Q: The target is an SgcJ/EcaC family oxidoreductase from Streptomyces, possibly a single domain of it, and the binder is a 72-residue minibinder.

Target sequence: MPDPEALHRSLLASWNARDAAGFAGHFTEDGTSIGFDGSTVLGREAIEEHLTGIFDDHDPAAYVALVREIRPLGADSALLRADAGMVPPGGTDIEPAANAVQSLVAVRDGAADRWRIALFQNTPAAFHGDPEAADDLTRELREALRAEQL

Starting binder: MRRRPFTERDAGELDVQLAAGALMVYGPKAALEHLRRAIRRQERLGEEDAEILAEAIDEMVGILDRYERLRR

A model of the two together, with the target as the first chain:
Amino acid sequence: MPDPEALHRSLLASWNARDAAGFAGHFTEDGTSIGFDGSTVLGREAIEEHLTGIFDDHDPAAYVALVREIRPLGADSALLRADAGMVPPGGTDIEPAANAVQSLVAVRDGAADRWRIALFQNTPAAFHGDPEAADDLTRELREALRAEQL
Amino acid sequence: MRRRPFTERDAGELDVQLAAGALMVYGPKAALEHLRRAIRRQERLGEEDAEILAEAIDEMVGILDRYERLRR
């Protein structure tokens, strides 16, 4: 069975390290990344180029995440669902406006033990009409952040 | 849980949320594209809704200011 949790953790670690090649290397050749505002980047090479541009121009916020669900989709694929938040560069706390819901589809890619990302999506956790749900998520993410810092 | 209908003010508040997230990921230029959309929507709202959305826009300006200070 694949370990989508390790793949997801390694993906976010690459972002937090500003490692565009490492981030993109987690994807299949034709993998898709969908950003917070819905912007879509198709293919590993395009993903690396896109992130290189981001990291060259800006110092983006760092991810903190909570894995919520891991589900096999078949022998060669799995789904991971997570919630995430971000800490601004130089900051120490979650910025709730950037809280997100994440989906990750992992697939077997090539050799039997090679697993990569076919889809990664990080979209707003808007919680329209449910401010209590939004506050609850922020609280959980802050707890996760504090646990990482210990 | 019952959710109320999605209104024009809600769309404006989502534009502000998109601006904040875009700031955190892509930087100020991307954030401004979403913020301009929120401002245009504010201009089309009734007075009470426009004032509420203005508060969300003001919060976004605060987020931008904090971001710029922290990334120095």

What is the site like?

A: It consists largely of loops, with some helix and strand. The binder's first helix lies against nonpolar target residues including Trp15, Phe36, Met86 and Pro124. Its N-terminal loop reaches the target's His128, and its third helix meets the target's Pro88, Pro89 and Glu95. All structures and binding effects here are computed, not measured.

Q: With the starting design as the baseline, what does Asp10Glu do?

A: Predicted binding is reduced. In the binder's first helix, Asp10 rests against the target's His128 and hydrogen-bonds to it. Glutamate keeps the touch but loses the bond, perhaps because its extra carbon misplaces the carboxylate.

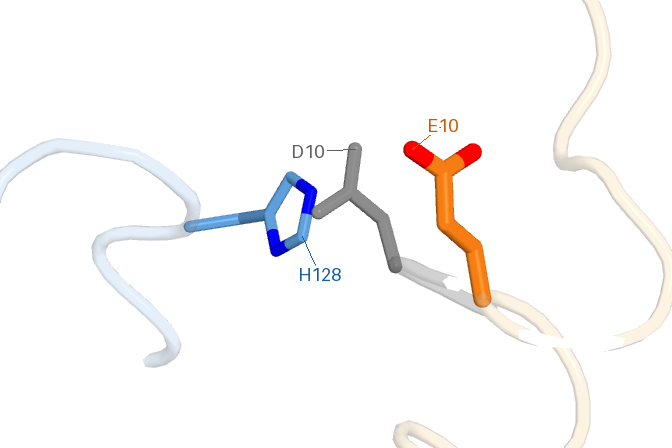
Asp10Glu beside the target's His128, with the old side chain gray, the new one orange and target residues blue. The close-ups each come from a single predicted structure, whose polar contacts are dashed; the text follows the consensus of the predictions, so the two can differ.

Q: What about Leu18Trp, in the same helix?

A: This variant is expected to be a much weaker binder. Leu18 fits against the target's Phe36, Asp37 and Pro124. With tryptophan, no reliable binding arrangement emerges, so the large ring may simply not fit.

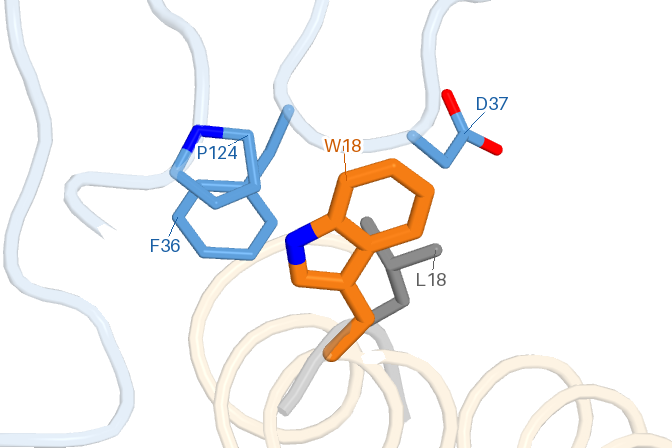
Leu18Trp with the target's Phe36, Asp37 and Pro124.

Q: And Gly21His, a turn further along?

A: Predicted binding is improved, and this variant becomes the baseline. Gly21 only grazes the target's Phe36, Ala97 and Ala98, whereas histidine settles against Phe36. Its ring probably fills space that glycine leaves empty. The gain comes even though the binder's Asp10 and Tyr26 lose their hydrogen bonds to the target's His128 and Ser39.

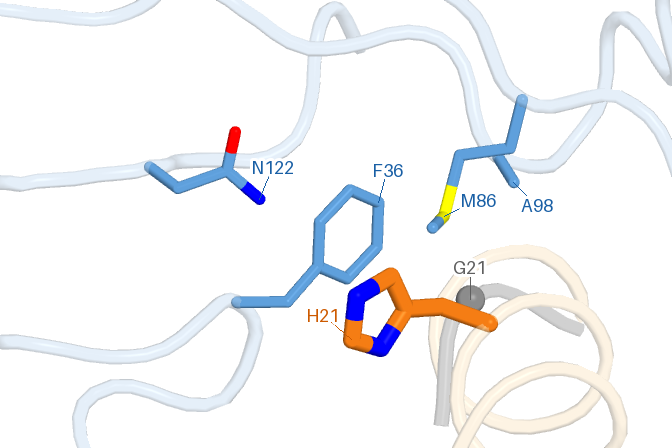
Gly21His with the target's Phe36, Met86, Ala98 and Asn122.

Q: How does Asp10Glu fare with His21 present?

A: It is predicted to be neutral, so Asp10 stays. Glutamate gives up aspartate's contact with the target's His128. Gains elsewhere may compensate, including a hydrogen bond from the binder's His21 to the backbone of the target's Asn99.

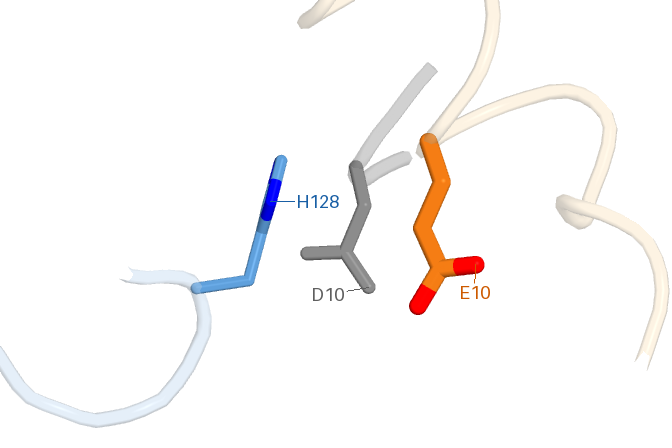
Asp10Glu near the target's His128.

Q: What happens with Leu14Ala?

A: The mutation is predicted to weaken binding. Leu14, in the first helix, leans on the target's Pro124. Alanine appears too short to reach the proline ring, and that nonpolar contact disappears.

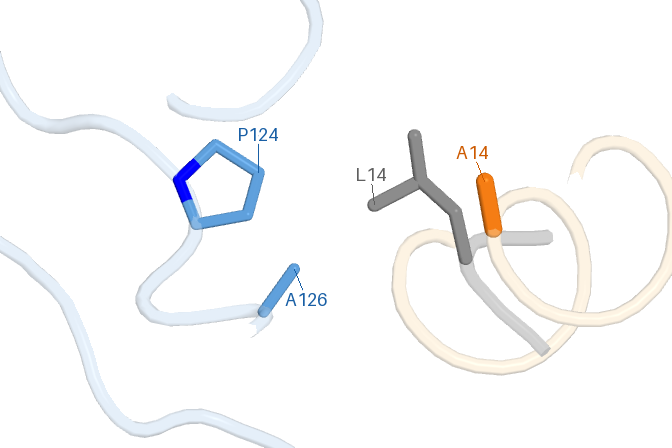
Leu14Ala with the target's Pro124 and Ala126.

Q: And Phe6Leu, in the N-terminal loop?

A: Predicted binding is weaker. Both side chains touch the target's His128, so the contacts alone do not explain the difference. A flat aromatic ring may suit the histidine better than a branched aliphatic group does.

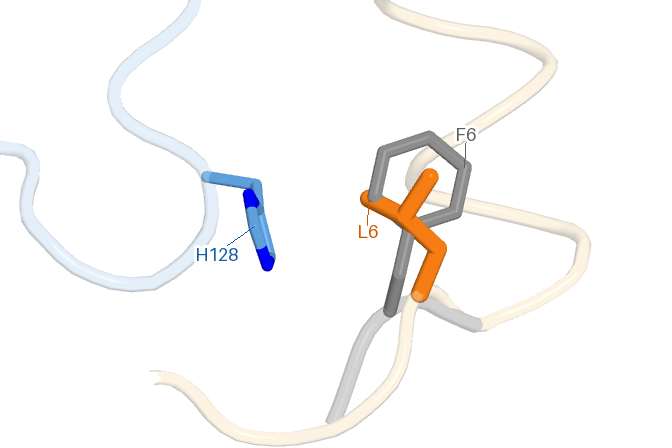
Phe6Leu beside the target's His128.

Q: What does Gln17Met do in the first helix?

A: Predicted binding is unchanged, and Gln17 remains. Glutamine hydrogen-bonds to the backbone of the target's Ala125 and touches Ala126. Methionine loses that bond but spreads across Phe36, Ala97, Pro124, Ala125 and Ala126, which seems an even trade on this baseline.

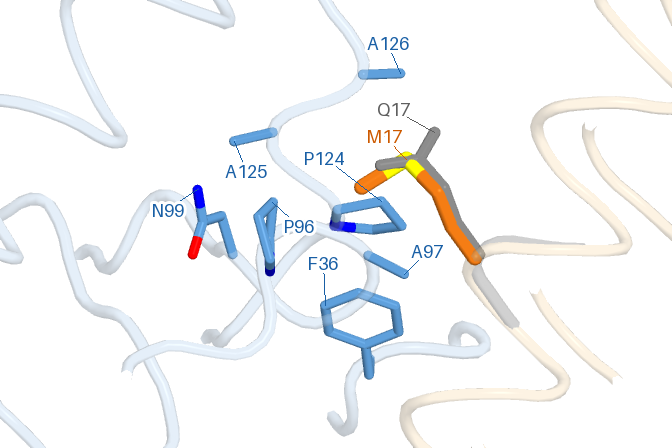
Gln17Met with the target's Phe36, Ala97, Pro124, Ala125 and Ala126.

Q: What about Tyr67Arg, in the third helix?

A: It is predicted to be deleterious. Tyr67 lies against the target's Pro89, while arginine finds no lasting partner. Aromatic rings pair well with proline, and a flexible, charged chain is probably a poor substitute. The binder's Ile63 also loses touch with the target's Glu95.

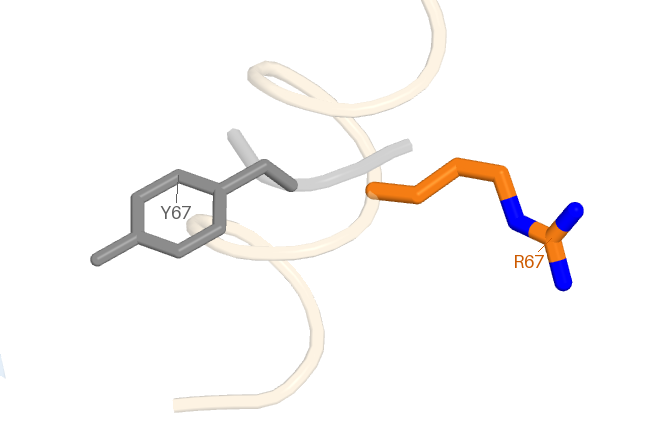
Tyr67Arg, with the old binder laid onto the new pose and no target residue close enough to draw.

Q: How does Gln17Lys compare with the baseline?

A: Predicted binding is about the same, so the mutation is not kept. Lysine drops the hydrogen bond to the backbone of the target's Ala125, but stays against Ala126 and reaches Ala97. Its long hydrocarbon stem may make up the difference.

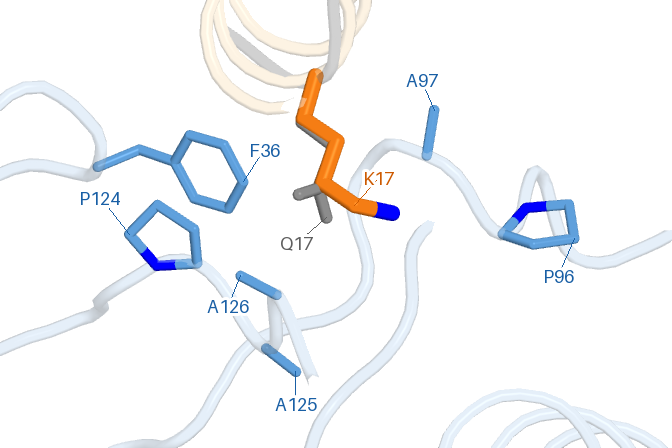
Gln17Lys with the target's Ala97, Ala125 and Ala126 among its neighbours.

Q: And Gly27Leu, in the loop after the first helix?

A: Predicted binding is sharply reduced. Gly27 just brushes the target's His58, and with leucine the complex has no dependable pose. The turn may need backbone angles that favor glycine, or there may be no room for a side chain.

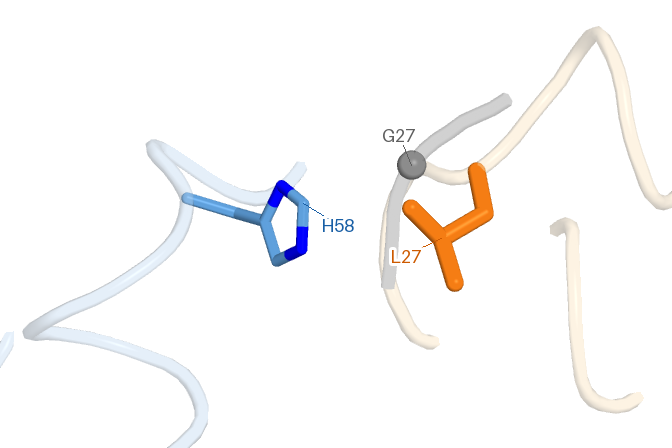
Gly27Leu near the target's His58, with the variant laid onto the earlier design's pose.

Q: What comes of Ala20Ile?

A: The mutation is predicted to be neutral and is left out. Ala20, in the first helix, touches the target's Ala97, and isoleucine extends to Glu95 as well. Meanwhile the binder's Ile63 leaves Glu95, and its Gln17 switches its backbone partner from the target's Ala125 to Ala97. The extra bulk seems mainly to redistribute contacts.

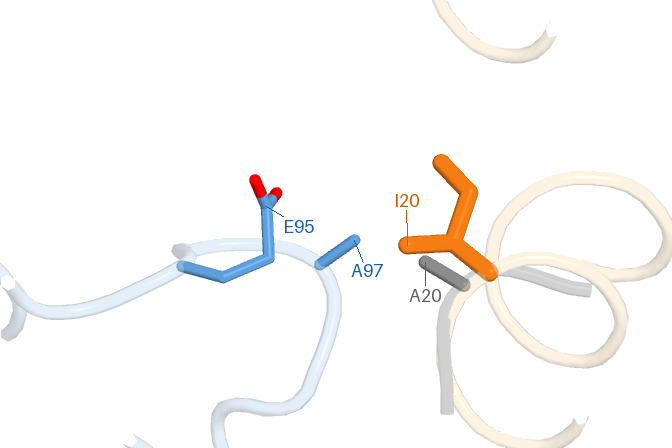
Ala20Ile with the target's Glu95 and Ala97.

Q: What about Leu18Asn?

A: Predicted binding is unchanged, and Leu18 stays. Asparagine keeps leucine's contact with the target's Asp37 but loses Phe36. Taken with the tryptophan result, this suggests that modest size matters more here than hydrophobicity.

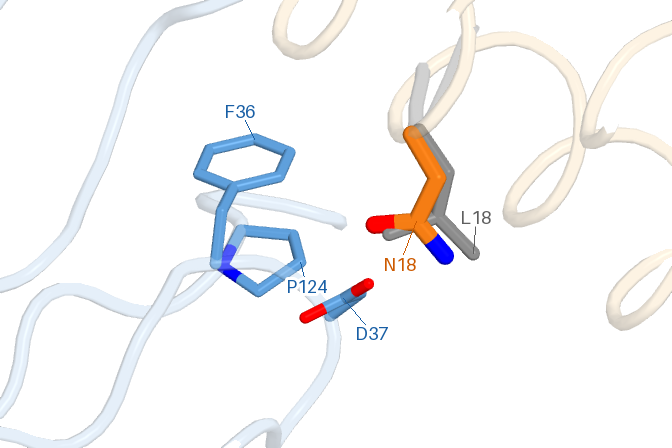
Leu18Asn with the target's Phe36, Asp37 and Pro124.

Q: And Arg66Lys, in the third helix?

A: This variant is expected to bind about as well as the baseline, which keeps Arg66. Both residues form a salt bridge with the target's Glu95, so either positive group appears to serve.

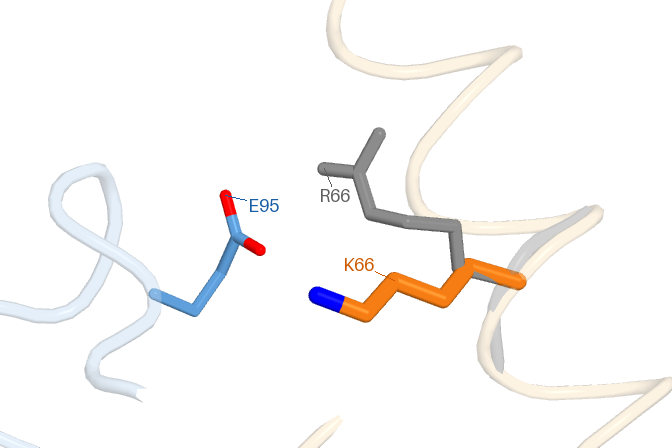
Arg66Lys beside the target's Glu95.

Q: What does Arg4Tyr do in the N-terminal loop?

A: It is predicted to strengthen binding, and it joins His21 in the new baseline. Arg4 has a backbone hydrogen bond to the target's His128, while tyrosine makes no persistent target contact. Elsewhere, the binder's Gln17 moves from the target's Ala126 to Phe36, and its Tyr26 loses a backbone hydrogen bond to His58. These changes do not clearly explain the gain, which may be indirect.

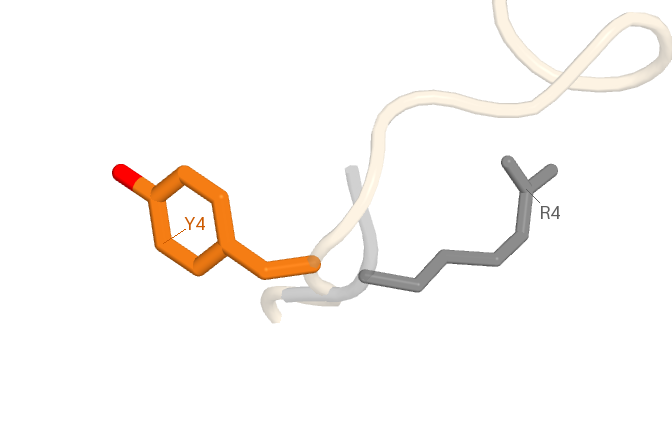
Arg4Tyr, with the old binder laid onto the new pose and no target residue close enough to draw.

Q: How does Asp10Glu fare alongside Tyr4 and His21?

A: Predicted binding is reduced. Glutamate again gives up the contact with the target's His128, and the binder's Val25 loses the target's Ile54. Across these baselines, the shorter aspartate seems better placed to engage His128, though the predicted cost of replacing it varies.

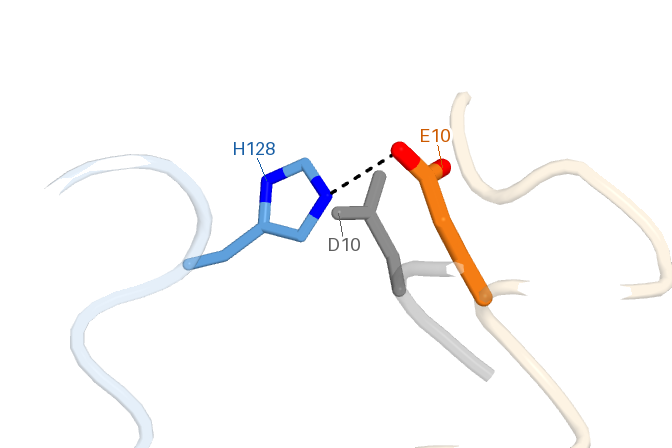
Asp10Glu and the target's His128.

Q: What about Tyr26Arg, at the end of the first helix?

A: The mutation is predicted to be strongly deleterious. Tyr26 hydrogen-bonds to the target's His50 and lies against His50 and Ile54. Arginine keeps a hydrogen bond to His50 and adds one from its backbone to His58, but loses the packing. Polar bonds apparently cannot replace the ring's fit.

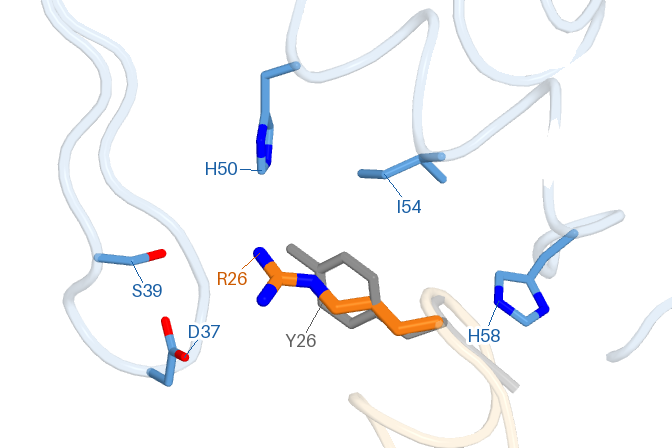
Tyr26Arg with the target's His50, Ile54 and His58 among its neighbours.

Q: And Ala31Gly, in the second helix?

A: This variant is expected to be a far weaker binder. Neither residue is in sustained contact with the target, yet the binder shifts position and its Arg66 loses the salt bridge to the target's Glu95. Glycine tends to destabilize helices, so it may loosen the scaffold behind the interface.

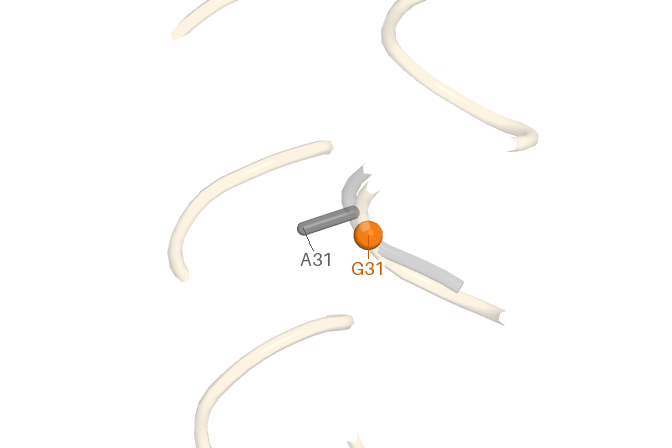
Ala31Gly, with no target residue close enough to draw.

Q: What does Gln17Met do with Tyr4 in place?

A: Predicted binding is much weaker. Glutamine here already touches the target's Phe36 while bonding to the Ala125 backbone. Methionine loses the bond and lies across Phe36, Pro124, Ala125 and Ala126, and the binder's Tyr67 leaves the target's Pro88. A similar exchange is predicted to be neutral on the earlier baseline, so the effect depends on context in a way the contacts do not fully explain.

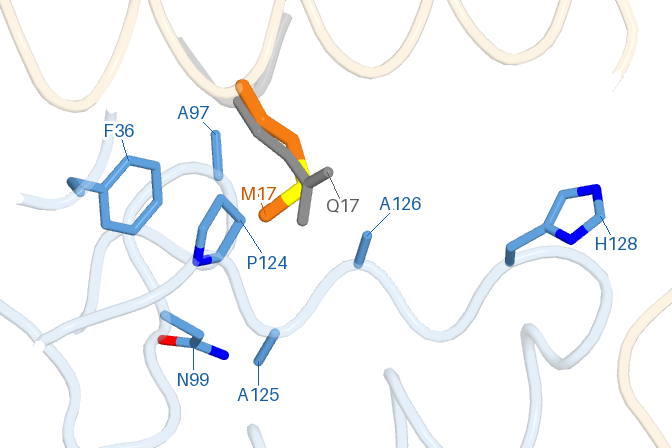
Gln17Met with the target's Phe36, Pro124, Ala125 and Ala126 among its neighbours.

Q: And Met1Leu, at the N-terminus?

A: It is predicted to weaken binding greatly. Met1 forms a backbone hydrogen bond with the target's Asp130, while leucine has no stable contact. The binder's Tyr67 and Leu70 also come away from the target's Pro88. Leucine has the same backbone groups, so the side chain may influence where the terminus lies, but the size of the effect is hard to explain.

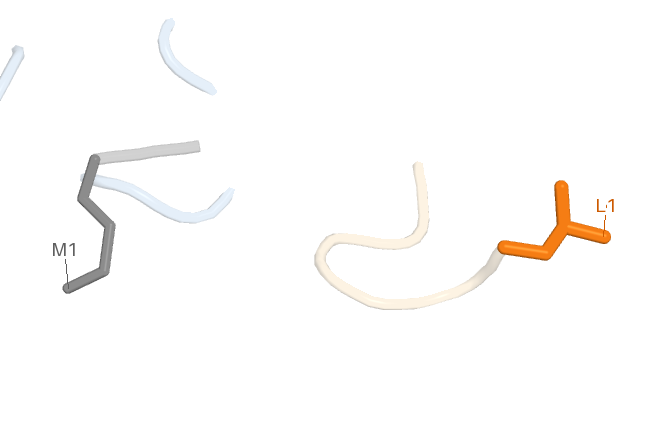
Met1Leu, with the old binder laid onto the new pose and no target residue close enough to draw.

Q: Which design is best overall?

A: The variant carrying Arg4Tyr and Gly21His is expected to be a much stronger binder than the starting design, and its interface is predicted with confidence.

Final binder: MRRYPFTERDAGELDVQLAAHALMVYGPKAALEHLRRAIRRQERLGEEDAEILAEAIDEMVGILDRYERLRR

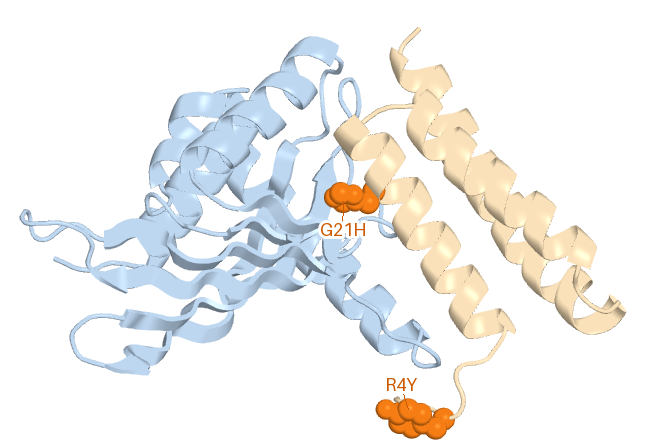
The final complex, with the target pale blue, the binder pale orange and the side chains that differ from the start as orange spheres.

Q: What does this target want from a binder?

A: The predictions favor a first helix that fits closely against the target's nonpolar surfaces: Leu14 on Pro124, His21 on Phe36, and Tyr26 on His50 and Ile54. The binder's Met24 and Val25 also sit in the interface, against the target's Met86 and nearby residues, but no variant probes them. Position 18 accepts leucine or asparagine, and position 20 alanine or isoleucine. Glutamine, bonded to the target's Ala125 backbone, is the dependable choice at 17.

At the edges, the predictions favor Phe6 and Asp10 against the target's His128, Tyr67 against its Pro88 and Pro89, and arginine or lysine at 66 opposite its Glu95. Met1 and Tyr4 are also preferred, for less clear reasons.

They argue against excess bulk at binder positions 18 and 27, shortening Leu14, replacing the rings at 6, 26 or 67 with the non-aromatic side chains tried, and putting glycine in the helix at 31. Even a mutation predicted to be neutral needs a fresh look once the baseline changes.